# Reading a Helix, a Greasy Pocket and a Polar Loop: A Nanobody Case Study

The target is a DUF5675 domain-containing protein from Planctomycetota, possibly one domain of a longer chain. The binder is a nanobody of 122 residues, numbered sequentially along the chain.

Target sequence: MAAVTKNYRVDGRDDYTLTYQKKWNGTYEIHCSRHPHNPQSRSMNDCHLGSDGKVCVASGKEPRSLDKAKAIGMAFAEGYSHYVRTGIFPNGAKRVNV

Starting binder sequence: QVQLQESGGGLVQAGDSLRLSCTTSGSTFILFAMGWFRQAPGEEREFGASIDVFGSENYADSVKGRFTISRDNAKNTVYLQMNSLKAEDTAVYYCAALDIARRSRGGEYNYWGQGTQVTVSS

The site poses a mixed chemical problem. One part is a helix whose exposed face runs from small A71 and A75 past M74 to acidic E78. Beside it lies a greasy pocket formed by the target's V57, I72, F76 and F89, with H48 at its edge. Next comes a loop, P90 to R95, that offers polar N91, exposed backbone at G92 and A93, and the positive charges of K94 and R95. A good binder has to satisfy all three surfaces at once.

The starting nanobody spreads its loops across them. CDR1 meets the helix through I30 and L31, and N91 through A33. CDR2 sends F54 into the pocket and holds the polar loop with S50, D52 and N58. In CDR3, I100 lies against A75 and P90, R103 forms a salt bridge with D11, and the side chain of Y109 hydrogen-bonds to the backbone of G92.

Every structure and every binding outcome described here is computed, not measured. Each round edits the working design, which changes only when a round improves on it.

## 1. D to L at position 52, V to I at position 53

Round 1 makes two neighboring CDR2 edits, D to L at position 52 and V to I at position 53. The pair is predicted to weaken binding, and the working design stays as it was. Before the edits, D52 lies against the target's N91 and V53 against A75 on the helix. Afterward, the prediction settles on no reliable placement for either side chain. One possible factor is that L removes a charge beside polar N91, but the two edits are not separated.

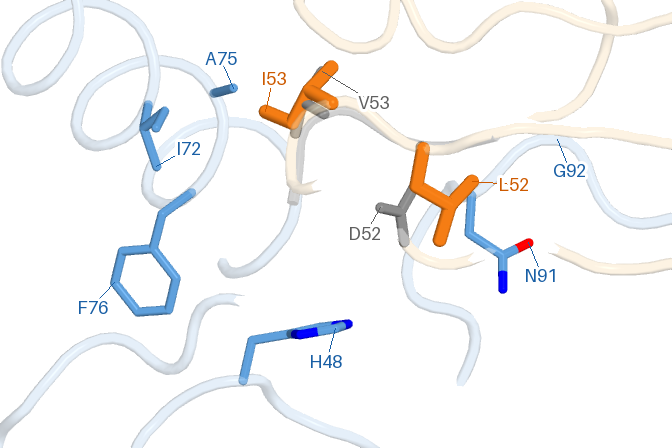
D to L at position 52 and V to I at position 53, laid onto the earlier pose near the target's A75, N91 and G92, with the old side chains in gray, the new ones in orange and the target in blue. These views use one predicted model apiece and draw its polar contacts as dashes; the text follows the consensus of the predictions, so the two can differ.

## 2. N to R at position 58

The edit in round 2 is N to R at position 58, late in CDR2. It is predicted to be neutral, so it is not carried forward. N58 rests on the target's A93; the longer R58 keeps that contact and adds N91. Nearby, framework residues F37 and W112 reach V96, while F47 loses K94. The added reach may be offset by placing a positive charge near a loop that already carries K94 and R95.

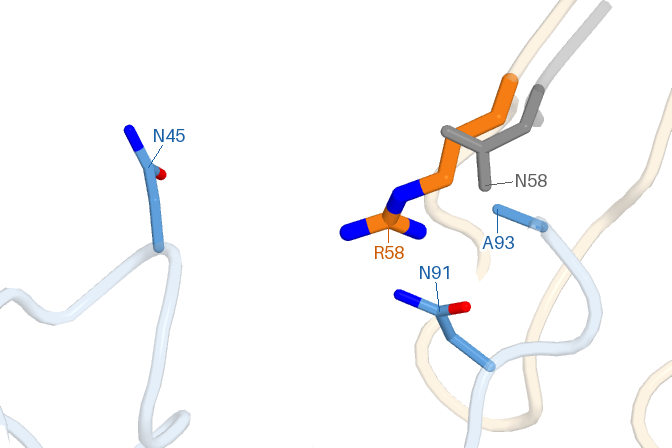
N to R at position 58, shown with the target's N45, N91 and A93.

## 3. F to Y at position 54, I to W at position 100

Round 3 pairs F to Y at position 54 in CDR2 with I to W at position 100 in CDR3. The result is a poorer predicted binder, and neither edit is kept. F54 fills the pocket, touching the target's H48, V57, I72, F76 and F89, and its backbone hydrogen-bonds with that of A58. I100 sits between A75 and P90. Neither replacement has a dependable predicted position. Y brings a polar hydroxyl to a greasy pocket and W is much bulkier than I; either could contribute.

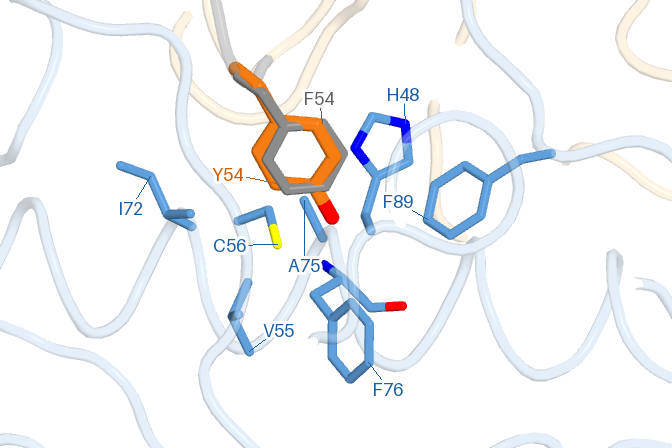
F to Y at position 54, laid onto the earlier pose beside the target's H48, I72, F76 and F89.

## 4. F to Y at position 54, G to A at position 55

Here F to Y at position 54 returns, now with G to A at position 55, the next residue in CDR2. By the score, this version is inferior, and the working design is unchanged. F54 is the pocket residue described above, whereas G55 only grazes the target's A58 and K61. The predicted pose is again too uncertain to show what replaces these contacts. A polar hydroxyl in the pocket remains a plausible cost, though the share owed to A55 is unknown.

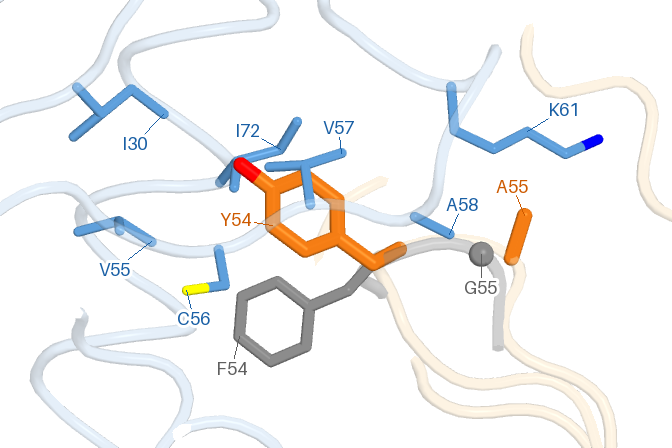
F to Y at position 54 and G to A at position 55, laid onto the earlier pose near the target's V57, A58, K61 and I72.

## 5. F to N at position 54, I to V at position 100

Round 5 changes F to N at position 54 and I to V at position 100. The pair is predicted to be deleterious and is set aside. At position 54, a large aromatic ring gives way to a small polar amide; at position 100, the side chain stays greasy but becomes shorter. Neither new residue is placed with confidence. N is poorly suited to a pocket lined by I72, F76 and F89, which may account for part of the loss, but V100 cannot be cleared.

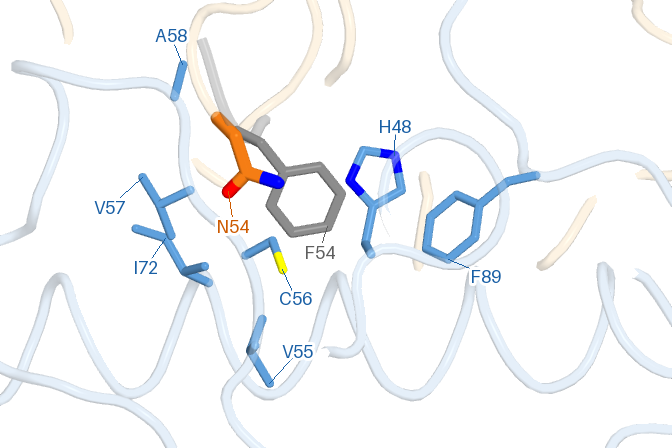
F to N at position 54, laid onto the earlier pose with the target's H48, V57, I72 and F89.

## 6. L to F at position 31, S to Y at position 56

Two edits come together in round 6: L to F at position 31 in CDR1 and S to Y at position 56 in CDR2. They bring a predicted gain, and both enter the working design. L31 touches the target's A71 and M74; F31 touches M74 and A75. The change at position 56 is broader. S56 has only a marginal contact with A58, while Y56 covers H48, C56, V57 and A58, and its side chain hydrogen-bonds to the backbone of V57. Larger aromatic surface at both positions is a reasonable explanation, but the pair does not divide the credit.

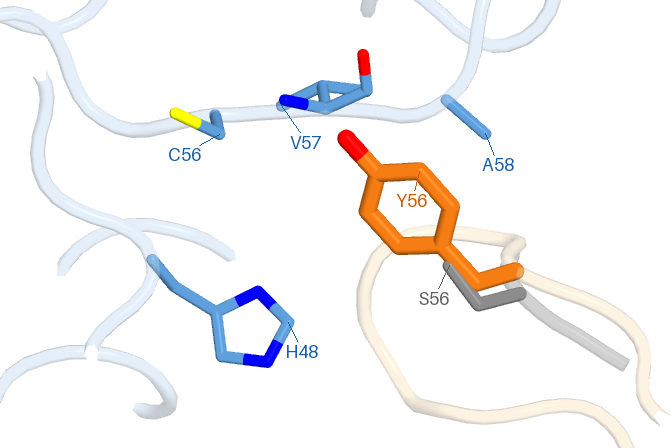
S to Y at position 56, shown with the target's H48, C56, V57 and A58.

## 7. G to I at position 107

Round 7 makes a single edit, G to I at position 107 in CDR3. Its predicted effect is negligible, and G107 stays. The glycine is only marginally in contact with the target's I88, whereas I107 lies firmly against it. Two greasy side chains meeting would normally help, yet the score does not move. The contacts do not say what cancels the benefit.

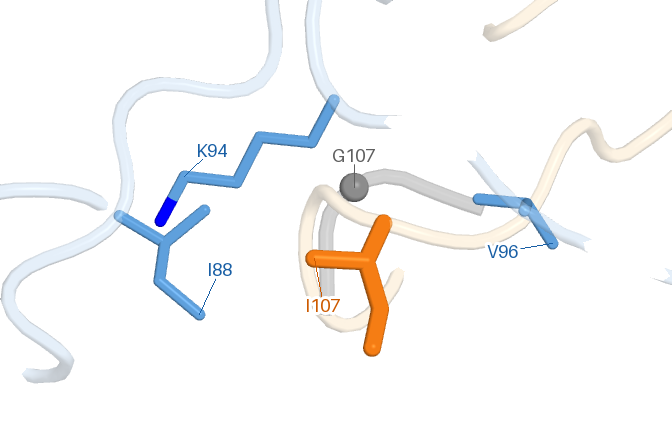
G to I at position 107, shown with the target's I88, K94 and V96.

## 8. S to G at position 50

Round 8 edits S to G at position 50, near the start of CDR2. The change is predicted to weaken binding, and S50 is retained. In the working design, the side chain of S50 hydrogen-bonds to the backbone of the target's G92. G has no side chain to do this, and no steady target contact remains at the position. Losing that polar link is the likely reason for the drop.

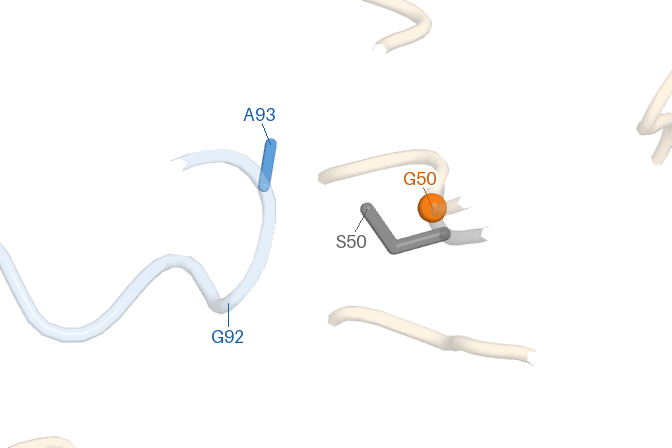
S to G at position 50, shown with the target's G92 and A93.

## 9. Y to D at position 56

The edit is Y to D at position 56, one of the positions changed in round 6. The edited design is a poorer predicted binder, so Y56 remains. Y56 covers the target's H48, C56, V57 and A58 and hydrogen-bonds to the backbone of V57. D56 retains only faint contact with H48 and A58. A short, charged side chain probably cannot replace the surface of an aromatic ring here. Because this edit stands alone, it supports Y56 as a useful part of the working design.

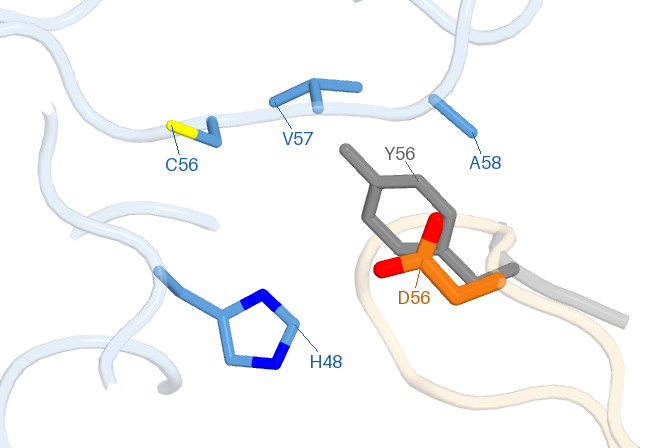
Y to D at position 56, shown with the target's H48, C56, V57 and A58.

## 10. G to F at position 55

Round 10 changes G to F at position 55, between F54 and Y56. It is predicted to be beneficial, and F55 joins the working design. G55 merely skims the target's A58 and K61; F55 settles against K61. The edit has a visible cost, since the binder's E57 loses its salt bridge with that same lysine. The score still favors the exchange, perhaps because the ring covers more of the long K61 side chain.

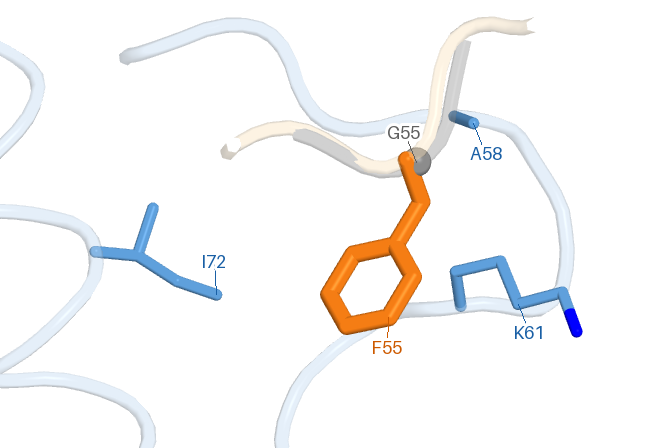
G to F at position 55, shown with the target's A58, K61 and I72.

## 11. A to S at position 33, G to W at position 107

In round 11, A to S at position 33 in CDR1 is combined with G to W at position 107 in CDR3. The combination is inferior by the score, and neither edit is adopted. On contacts alone it looks promising: S33 keeps its place beside the target's N91 and adds a side-chain hydrogen bond to that residue's backbone, while W107 reaches I88 and P90. The contacts therefore do not explain the loss, nor do they show which edit causes it.

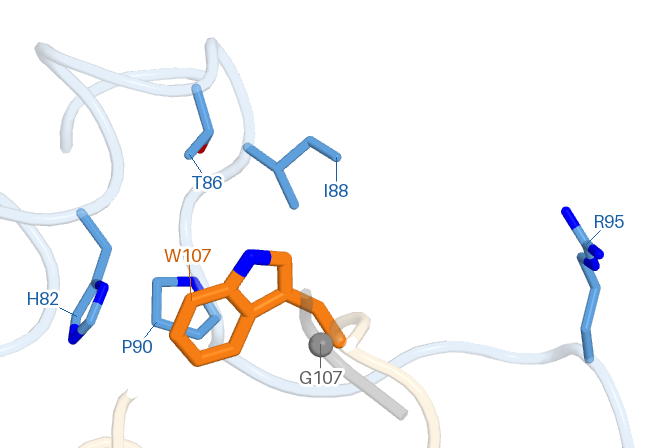
G to W at position 107, shown with the target's I88, P90 and R95.

## 12. I to H at position 100

Round 12 tests I to H at position 100 in CDR3. A large predicted loss follows, and I100 is kept. I100 bridges the target's A75 on the helix and P90 on the loop. H100 holds P90 but loses A75, and neighboring A101 no longer touches E78. Replacing a greasy side chain with a polar ring likely suits this spot poorly.

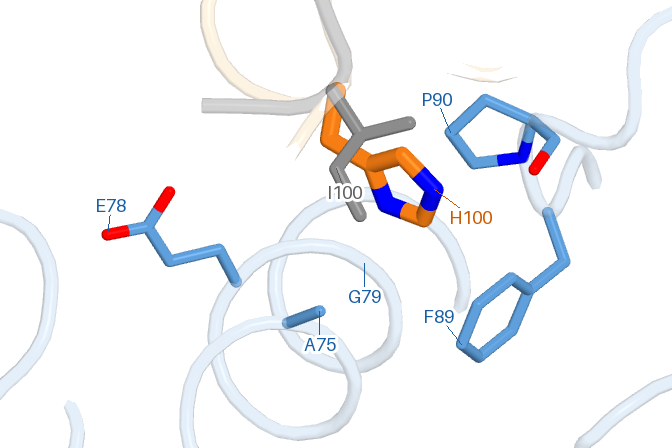
I to H at position 100, shown with the target's A75, E78, G79 and P90.

## 13. I to L at position 30, A to Q at position 33

Both edits in round 13 lie in CDR1: I to L at position 30 and A to Q at position 33. Together they are predicted to weaken binding severely, and the working design does not change. L30 keeps the contact with the target's A71. Q33 gains P90 and a side-chain hydrogen bond to the backbone of N91, where A33 only lay against N91. Elsewhere, however, Y109 shifts to A93 and loses both its packing and its hydrogen bond at G92. The larger Q may disturb this crowded region, though the pair leaves that unproven.

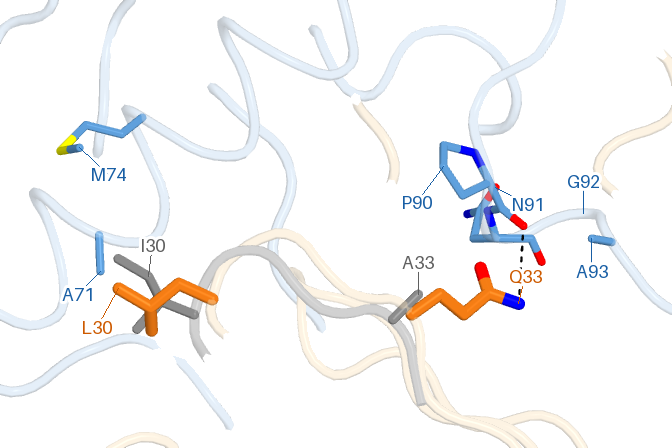
I to L at position 30 and A to Q at position 33, shown with the target's A71, P90, N91 and G92.

## 14. F to M at position 31, V to I at position 53

Round 14 joins F to M at position 31 in CDR1 with V to I at position 53 in CDR2. This is a predicted loss, and both original residues stay. F31 spans the target's M74, A75 and E78; M31 keeps A75 and E78 but gives up M74. I53 still rests on A75, as V53 does. Small gains appear at V57 and G79. Loss of the aromatic ring facing M74 is one possible cause, with the contribution of I53 unresolved.

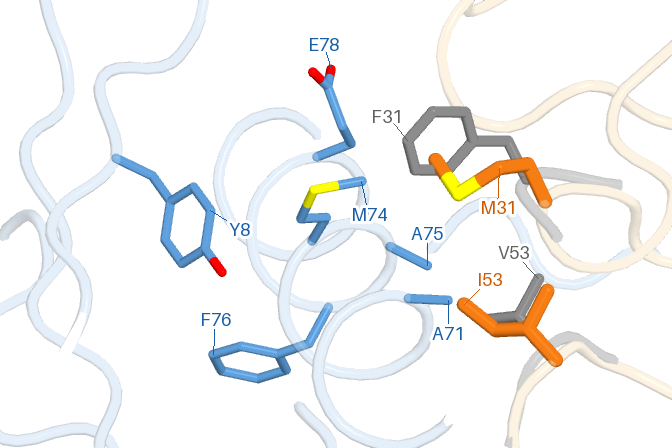
F to M at position 31 and V to I at position 53, shown with the target's A71, M74, A75 and E78.

## 15. I to Q at position 30, A to F at position 101

Round 15 brings I to Q at position 30 in CDR1 and A to F at position 101 in CDR3. It yields a large predicted gain, and both edits are carried forward. Q30 keeps the same contact with the target's A71 that I30 has. F101 retains the contact of A101 with E78 and adds M74. Around them, F31 moves from A75 to A71, I100 reaches G79, and R103 reaches E78. The extra greasy surface of F101 against M74 is a plausible source of the gain, but Q30 was not tested apart from it.

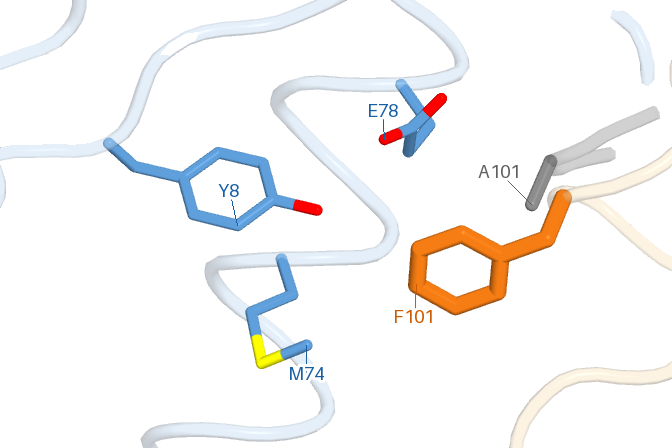
A to F at position 101, shown with the target's Y8, M74 and E78.

## 16. F to D at position 54

Round 16 makes one edit, F to D at position 54. It is predicted to be strongly deleterious, and F54 stays in place. F54 occupies the pocket between the target's H48, I72, F76 and F89, with its backbone paired to that of A58. For D54 the prediction offers no trustworthy pose, so the lost contacts cannot be traced one by one. A negative charge in a greasy pocket is nonetheless a likely penalty.

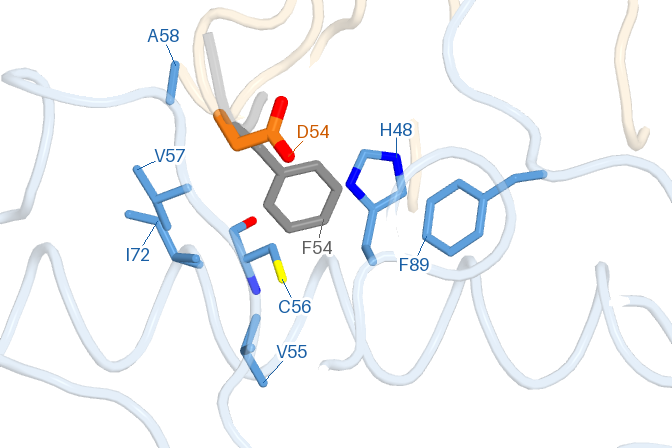
F to D at position 54, laid onto the earlier pose with the target's H48, I72 and F89.

## 17. D to Y at position 52, Y to T at position 56

In round 17, D to Y at position 52 accompanies Y to T at position 56, both in CDR2. Binding is predicted to suffer badly, and the working design stands. D52 lies against the target's N91; Y56 covers H48, C56, V57 and A58 and hydrogen-bonds to the backbone of V57. Neither replacement is confidently positioned. T is much smaller than Y and lacks its ring, which may matter, but the effect of Y52 is not isolated.

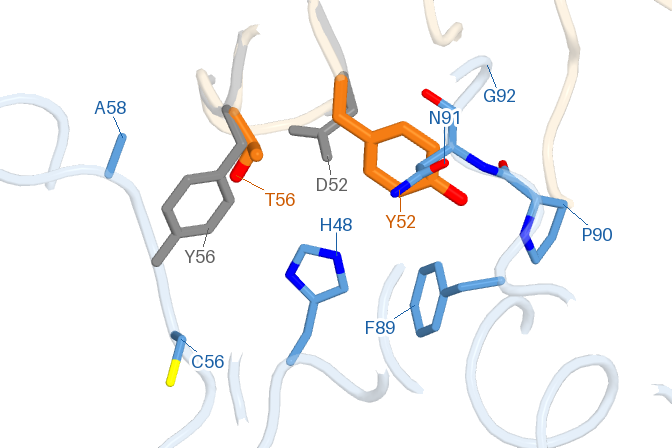
D to Y at position 52 and Y to T at position 56, laid onto the earlier pose near the target's H48, A58, N91 and G92.

## The final design

The overall best is the design adopted in round 15. It differs from the start by I to Q at position 30, L to F at 31, G to F at 55, S to Y at 56 and A to F at 101, and it is predicted to bind far better than the starting nanobody.

Final binder sequence: QVQLQESGGGLVQAGDSLRLSCTTSGSTFQFFAMGWFRQAPGEEREFGASIDVFFYENYADSVKGRFTISRDNAKNTVYLQMNSLKAEDTAVYYCAALDIFRRSRGGEYNYWGQGTQVTVSS

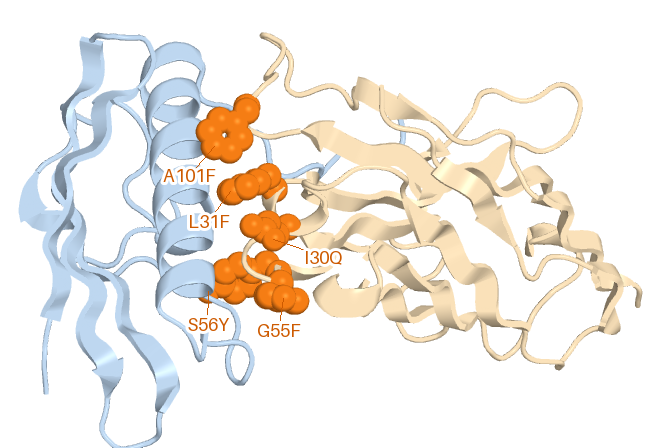
The whole final complex, with the target in pale blue, the binder in pale orange and the side chains that differ from the start as orange spheres.

## What this target wants from a binder

The predictions favor a greasy aromatic anchor in the pocket. F54 fills it, and every version with Y, N or D there scores worse, though only D was tested alone. Beside it, the predictions favor Y at position 56, where D alone is a loss, and F at position 55, where the ring lies against K61.

Against the helix, they favor greasy side chains. I100 touches A75, E78, G79 and P90; H is strongly disfavored there, while W and V appear only in losing pairs. F31 and F101 both belong to winning pairs, so their individual value remains likely rather than shown.

Along the polar loop, small and polar groups do the work. S50 matters for its side-chain hydrogen bond to the backbone of G92, and Y109 makes a similar bond. Keeping D52 and small A33 near N91 is the cautious choice, since their replacements occur only in losing pairs. R103, which forms salt bridges with D11 and E78 in the final design, was never varied.

The main things to avoid are polar or charged groups in the pocket and the loss of aromatic surface at position 56. Added contact is also no guarantee: R at position 58 and I at position 107 both touch more of the target without improving the predicted binding.